# Mutating a minibinder against a DUF3597 domain-containing protein

The target is a DUF3597 domain-containing protein from Pseudomonadota.

Target sequence: MGIFSSIWNKITGHKPKAAPQPTPAPSAQPAPGAAPAPTPALPPVDVEAVLSDLAASKGGGGNWRTSIVDLLKLLDLDSSLAARKELAEELNVHAGEHGSAEQNIALSKAVWKKLAENGGQVPASLRD

Starting binder sequence: GVKESDLKNALEDAKYILEKKAGSVSSASEDEIQKVAEEVASFWFQGEDVKEGAALLKERLMNS

Predicted starting complex, target first:
């Protein structure tokens, strides 16, 4: 399971307190060694709302909308150079040296784009 | 304040960038170390902690 999958799982596993979600019916368990099937026809996950709520509960998340470091820290994920190098390989991001401002900005944008591709509601300003 | 875990990670970023630009941290000029420390600190720290973080990064890079 890659770094992006961990980001997605953290976001989809957090429920904003303002929007109670219906509990899905119990589903068939996946076979051993297989990942569970994603729940089809889920309502779109409002990624910005989830992250805003999480940031508020932690007393702020810094510049999590535009900083990959702050986003990873907000999600309690590894934010080290090694993790960001792995994420860059997963998303094919090569805008500058690892750890540079150019590369970190490009990583953040790539994550937002990938979240939108996975079915998250992401404002266009963050994807672009 | 500046957390040691953040400072350690920021130092790894700064060392990597300097190795790519100058061949090694010890070959980098003080001015180049200062510029990289400021850039990296802006991603790892917030508000007034950015100045403190940059100063700590520069100190560690100069002593490495």
């Amino acid at each position: 399971m890659g770094i992006f999958s961990s980001i997605w799982n953290k976001i989809t596993g957090h429920k904003p307190k303002a929007a109670p979600q219906p509990t899905p019916a119990p589903s068939a368990q996946p076979a051993p060694g297989a990942a569970p099937a994603p729940t089809p026809a889920l309502p779109p996950v409002d990624v910005e709302a989830v992250l805003s709520d999480l940031a508020a509960s932690k007393g702020g998340g810094g510049n999590w909308r535009t900083s990959i470091v702050d986003l990873l820290k907000l999600l309690d994920l590894d934010s080290s150079l090694a993790a960001r190098k792995e994420l860059a390989e997963e998303l094919n991001v090569h805008a500058g040296e690892h750890g540079s401002a150019e590369q970190n900005i490009a990583l953040s944008k790539a994550v937002w784009k990938k979240l939108a591709e996975n079915g998250g509601q992401v404002p266009a300003s963050l994807r672009d | 304040g500046v957390k040691e875990s953040d400072l350690k990670n920021a130092l790894e970023d700064a060392k990597y960038i300097l190795e790519k630009k100058a061949g090694s941290v010890s070959s980098a000029s003080e001015d180049e170390i200062q510029k990289v420390a400021e850039e990296v600190a802006s991603f790892w720290f917030q508000g007034e902690d950015v100045k403190e973080g940059a100063a700590l990064l520069k100190e560690r890079l100069m002593n490495s």

All structures and binding effects here are computed predictions, so experiments might show something different.

## D to Y at position 6 and E to W at position 39

In the binder's first helix, D6 forms a salt bridge with target K73. In its second, E39 rests against target A101 and hydrogen-bonds to that residue's backbone. Do these mutations undermine what the starting sequence already does well?

Result: Yes, predicted binding is far weaker, and the starting design remains the parent sequence. The mutant cannot be placed reliably on the target. Trading polar contacts for bulky rings may be responsible, but neither mutation can be blamed individually.

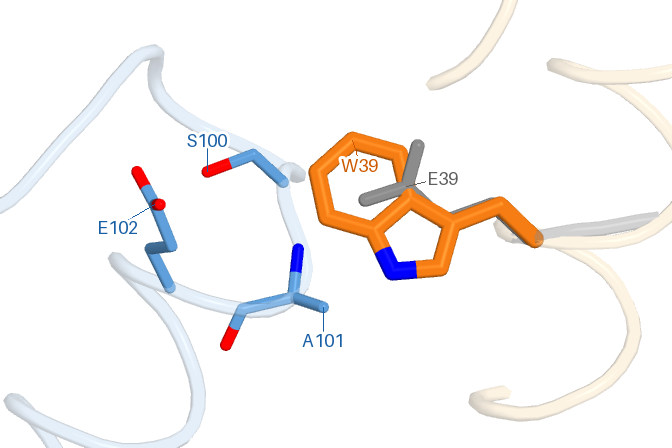
E to W at position 39, overlaid on the parent's pose, with the old side chain gray, the new one orange and target S100, A101 and E102 blue. The close-ups each come from a single predicted structure, whose polar contacts are dashed; the text counts only contacts that most of the models share.

## F to G at position 43

Binder F43, in the second helix, lies against target A101, N104 and I105. If the parent sequence acquires G here, which way would binding move?

Result: Sharply downward, the prediction says, and the mutation is dropped. No dependable binding arrangement emerges. Glycine has no side chain and tends to loosen helices, so it probably costs both packing and structural support.

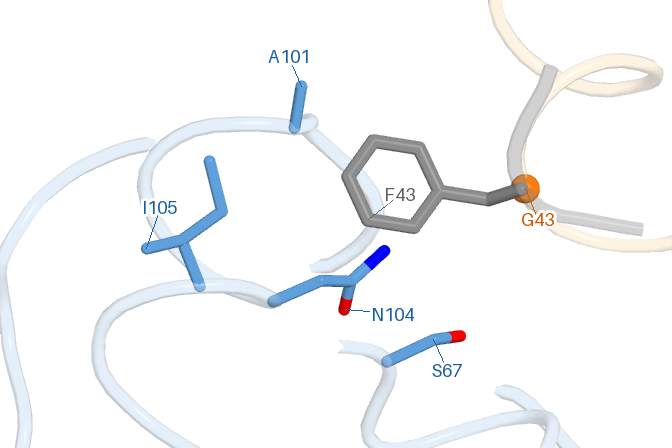
F to G at position 43, near target A101, N104 and I105.

## F to R at position 43 and Q to E at position 46

Binder F43 touches target A101, N104 and I105, while Q46, in a binder loop, hydrogen-bonds to target N63 and D70. What do these mutations do to the strength of the complex?

Result: They greatly weaken the modelled complex and are discarded. The mutant's placement is uncertain. Plausibly, R43 brings charge into a partly nonpolar patch, or E46 repels target D70.

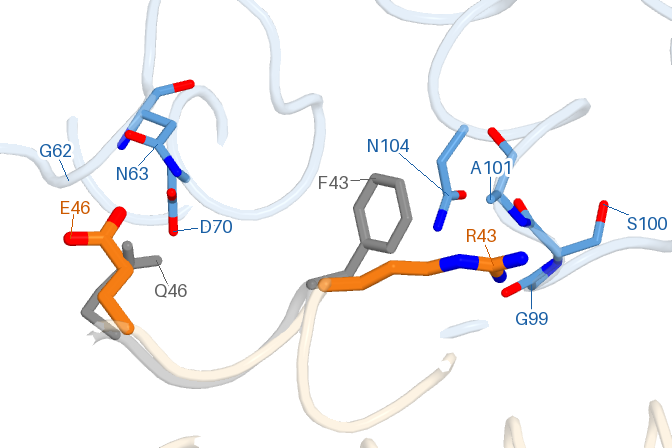
F to R at position 43 and Q to E at position 46, overlaid on the parent's pose near target N63, D70, A101 and N104.

## F to Q at position 43

The ring of binder F43 contacts target A101, N104 and I105. Does a polar Q in its place undermine what the parent sequence does well?

Result: No, it builds on it: predicted binding improves, and this mutant becomes the parent sequence. Q43 gives up target I105, keeps A101 and forms a hydrogen bond to N104. Its amide likely suits that polar neighbor better than a ring does.

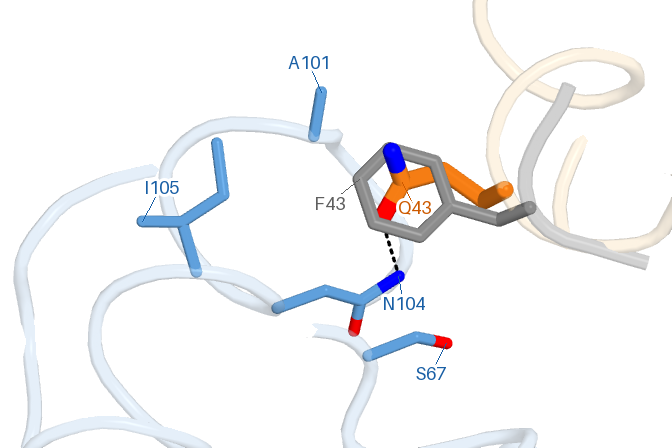
F to Q at position 43, near target A101, N104 and I105.

## D to H at position 6

Binder D6 pairs its negative charge with target K73. Supposing the parent sequence takes H here, where would binding go?

Result: Downward, by prediction, so D6 stays. H6 still touches target K73, but the salt bridge is gone. A mostly neutral histidine probably cannot replace the attraction between opposite charges.

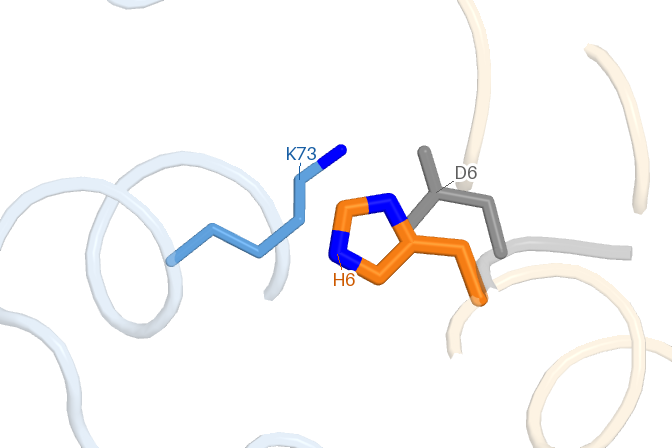
D to H at position 6, beside target K73.

## K to E at position 20 and Q to F at position 43

Binder K20, in the first helix, leans on target E97. Binder Q43 touches target A101 and hydrogen-bonds to N104. How does this pair of mutations affect the strength of the complex?

Result: It weakens the predicted complex and is not kept. E20 sits near the like charge of target E97. F43 spreads across target S67, I68, V69, A101 and N104 without the hydrogen bond. Repulsion, the lost bond or both appear to outweigh the broader packing.

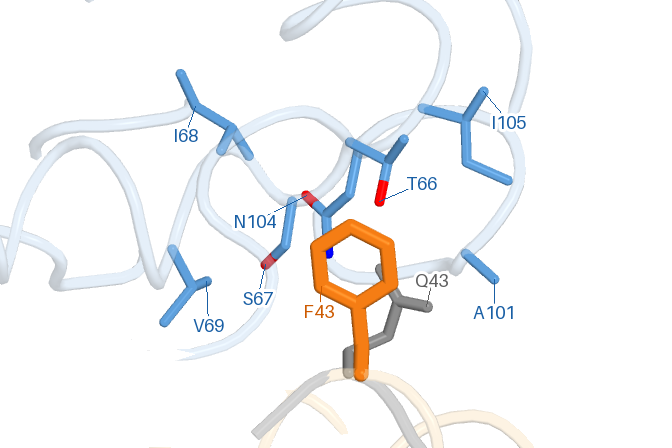
Q to F at position 43, near target S67, I68, V69, A101 and N104.

## Y to Q at position 16 and I to H at position 17

On the binder's first helix, Y16 lies across target L81, E97 and H98, and I17 meets target G99 and S100. Do these mutations undermine the parent sequence's hold?

Result: Yes, computed binding falls steeply, and the parent sequence stands. With no trustworthy bound structure, the cause is uncertain, but making both neighbors more polar may strip away a nonpolar surface that covers the target loop.

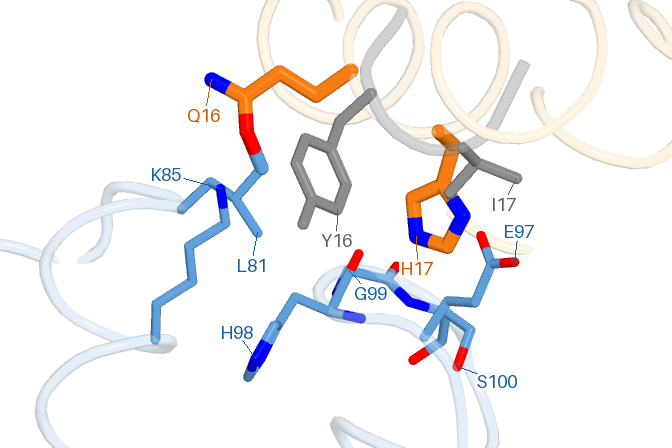
Y to Q at position 16 and I to H at position 17, near target L81, E97, H98, G99 and S100.

## Q to H at position 46 and E to R at position 52

Binder Q46 hydrogen-bonds to target D70, whereas E52, in the binder's third helix, has no lasting target contact. If the parent sequence gains both mutations, which direction would binding take?

Result: Upward, the prediction suggests, and both are carried forward. H46 keeps the bond to target D70 and also rests against G62, while R52 makes no consistent contact. The added packing may help, though an indirect effect of the charge reversal is also possible.

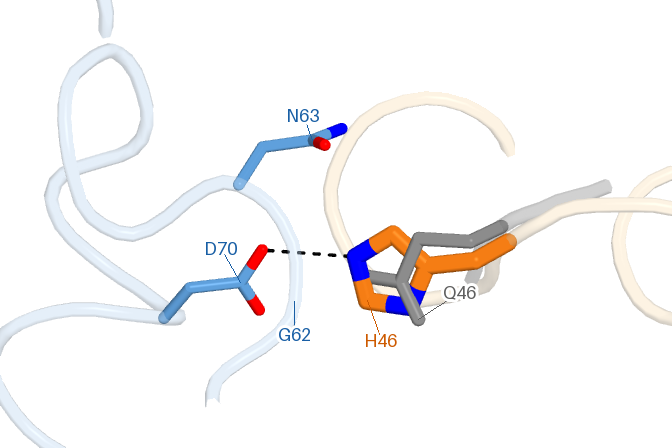
Q to H at position 46, near target G62, N63 and D70.

## I to L at position 17 and R to I at position 60

Binder I17 sits against target G99 and S100. Binder R60, in the third helix, has no regular partner on the target. What do these mutations do to the complex?

Result: They are predicted to strengthen it, and both join the parent sequence. L17 retains target G99 and S100 and reaches E97, while I60 forms no persistent contact. Leucine's different branching may fit this loop better, but its contribution cannot be separated from that of I60.

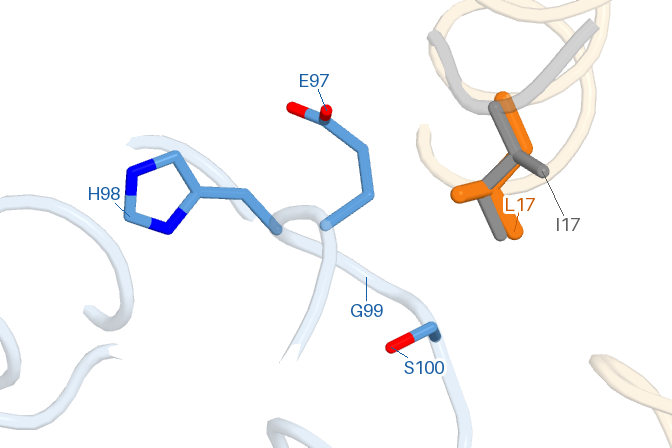
I to L at position 17, near target E97, G99 and S100.

## E to W at position 12 and W to F at position 44

Binder E12, in the first helix, touches target L81. Binder W44, in the second, covers target V69 and S79. Do these mutations undermine what the parent sequence achieves?

Result: Yes, modelled binding is much poorer, and neither is kept. W12 only grazes target L81, and F44 holds V69 but loses S79. Binder Q43 also loses its hydrogen bond to target N104, while its backbone gains one to target S67. The smaller ring at position 44 may underfill its site, though W12 could share the blame.

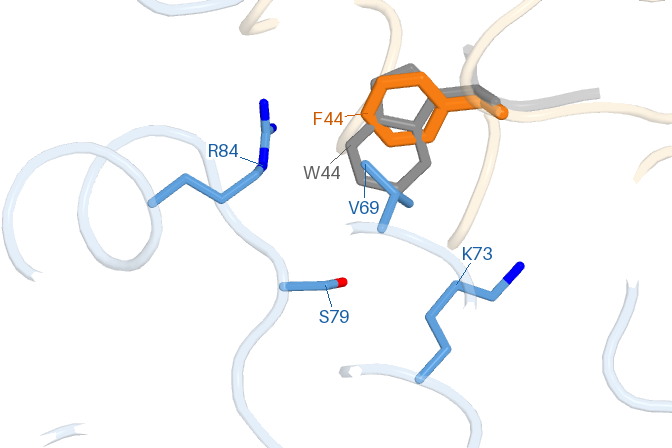
W to F at position 44, near target V69 and S79.

## K to M at position 20 and Q to N at position 43

Binder K20 contacts target E97, and binder Q43 touches target A101 while hydrogen-bonding to N104. Were the parent sequence to acquire both mutations, how would binding shift?

Result: Far downward in the prediction, so both are rejected. M20 still touches target E97 but carries no positive charge. N43 keeps target A101 and bonds to the backbone of G99 instead of to N104. The shorter amide's reach, the missing charge or both may explain the loss.

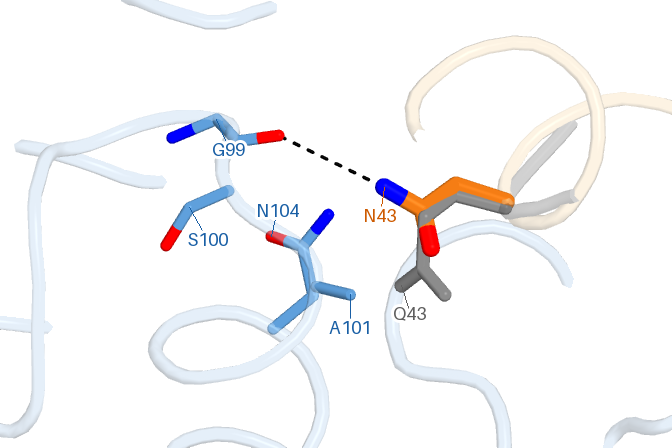
Q to N at position 43, near target G99, A101 and N104.

## W to Y at position 44 and H to D at position 46

Binder W44 lies on target V69 and S79, and binder H46 meets target G62 and hydrogen-bonds to D70. What happens to the strength of the complex in this mutant?

Result: Its computed strength drops greatly, and the parent sequence is retained. Y44 keeps only target V69, and D46 bonds to target N63 instead of D70. Elsewhere, binder S5 gains hydrogen bonds to target K73, binder D6 sits near the like-charged target D70, and binder E39 loses its packing against target A101. The smaller ring and added acid may together shift the binder into a poorer fit.

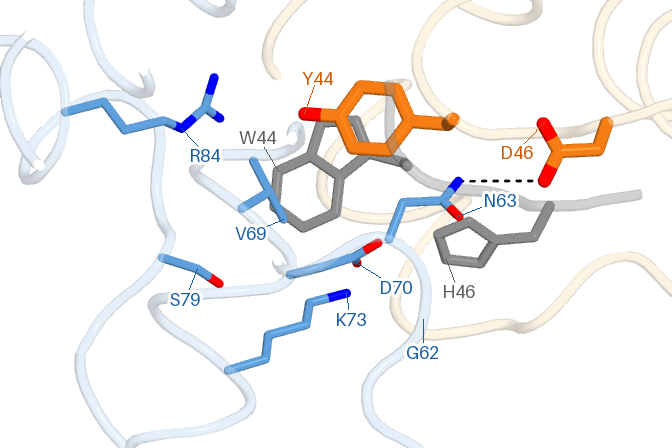
W to Y at position 44 and H to D at position 46, near target G62, N63, V69, D70 and S79.

## G to S at position 1

G1, at the binder's amino terminus, has no sustained contact with the target. Does S here undermine what the parent sequence does well?

Result: No, it improves predicted binding, and the mutant becomes the parent sequence. S1 has no sustained target contact either, so the contacts do not explain the gain.

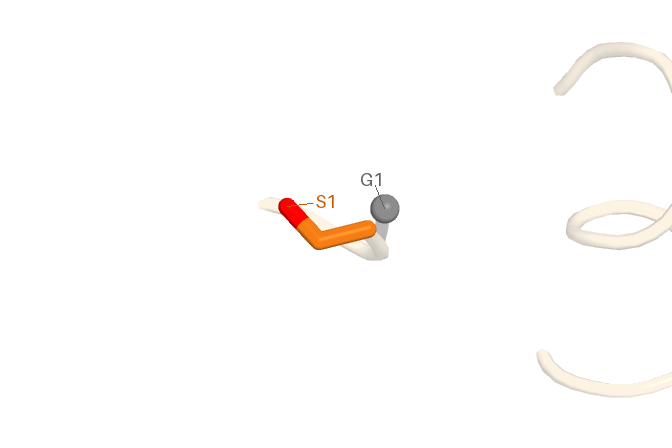
G to S at position 1, with no target residue near enough to draw.

## D to Y at position 13

Binder D13, in the first helix, forms a salt bridge with target R84. If the parent sequence takes Y here, which way would binding move?

Result: Steeply downward, as computed, so D13 stays. The mutant finds no convincing position on the target. The likely causes are the lost charge pair and a large ring crowding a site suited to a short acid.

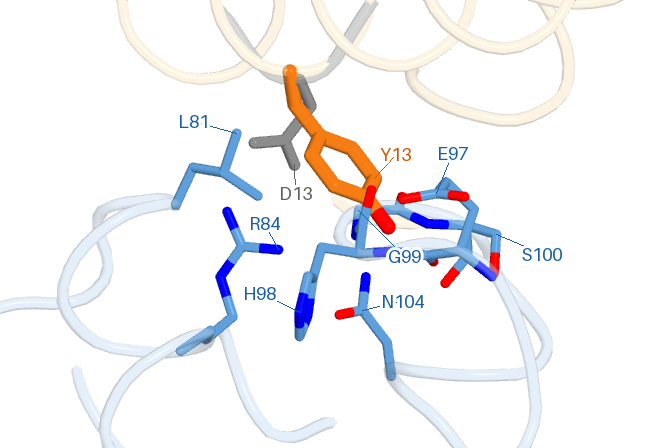
D to Y at position 13, overlaid on the parent's pose near target L81, R84 and G99.

## L to F at position 17

Binder L17 fits against target E97, G99 and S100. What does the larger F do to the strength of the complex?

Result: It weakens the modelled complex severely and is set aside. F17 touches only target S100, although binder Q43 gains a hydrogen bond to the backbone of target G99. A rigid ring seems to follow this loop poorly, suggesting that being nonpolar is not enough.

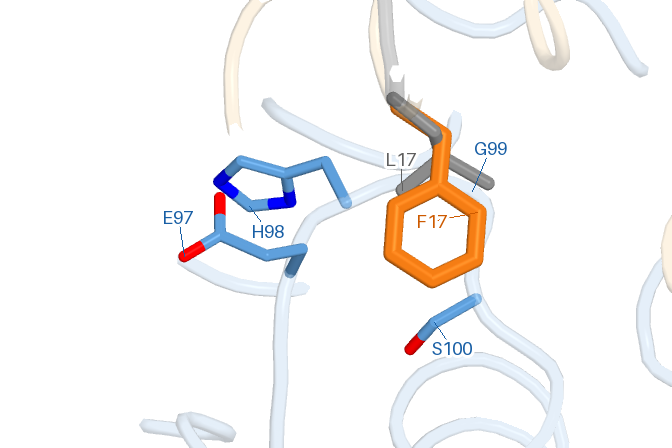
L to F at position 17, near target E97, G99 and S100.

## L to E at position 17

Binder L17 offers an uncharged surface to target E97, G99 and S100. Does E here undermine the parent sequence's fit?

Result: Yes, predicted binding is far weaker, and L17 remains. E17 contacts only target S100. Binder D13 gains contact with target G99, but binder Y16 loses target K85 along with its packing and hydrogen bond to target E97. An acid near E97 probably repels it, disturbing the neighboring contacts too.

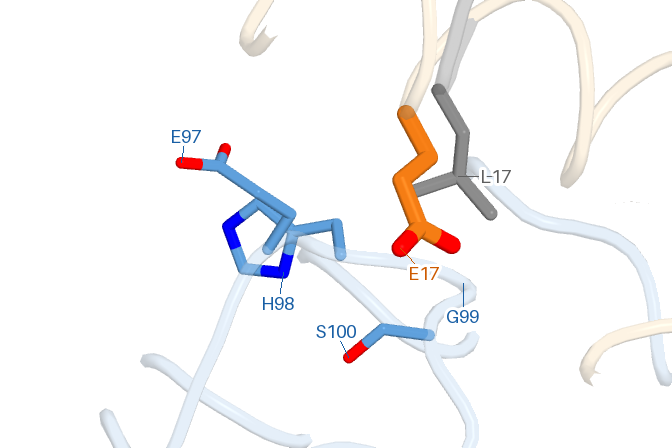
L to E at position 17, near target E97, G99 and S100.

## What this target wants from a binder

The best design overall is predicted to bind far better than the start. It carries G to S at position 1, I to L at position 17, F to Q at position 43, Q to H at position 46, E to R at position 52 and R to I at position 60.

Final binder sequence: SVKESDLKNALEDAKYLLEKKAGSVSSASEDEIQKVAEEVASQWFHGEDVKRGAALLKEILMNS

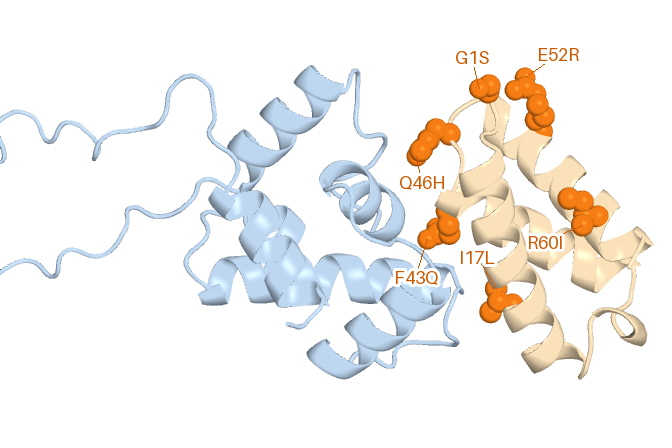
The whole final complex, with the target pale blue, the binder pale orange and side chains that differ from the start as orange spheres.

On the binder's first helix, the predictions favor acids at positions 6 and 13, paired with target K73 and R84, and a branched nonpolar residue such as L17 against target E97, G99 and S100. On the second helix, they favor Q43, an amide long enough to hydrogen-bond to target N104 while touching A101.

Other predicted preferences are less certain because they rest on paired mutations. They point to aromatic Y16 across target L81, K85, E97 and H98, positive K20 beside target E97, and the large W44 ring on target V69 and S79. They also support keeping E12 against target L81, E39 bonded to the backbone of target A101, and a hydrogen-bond donor such as H46 for target D70.

The predictions disfavor breaking the salt bridges, placing F or E at binder position 17, and removing the side chain at position 43. More tentatively, they argue against a smaller ring at position 44 and against acids at positions 20 and 46, which face the target's own negative charges.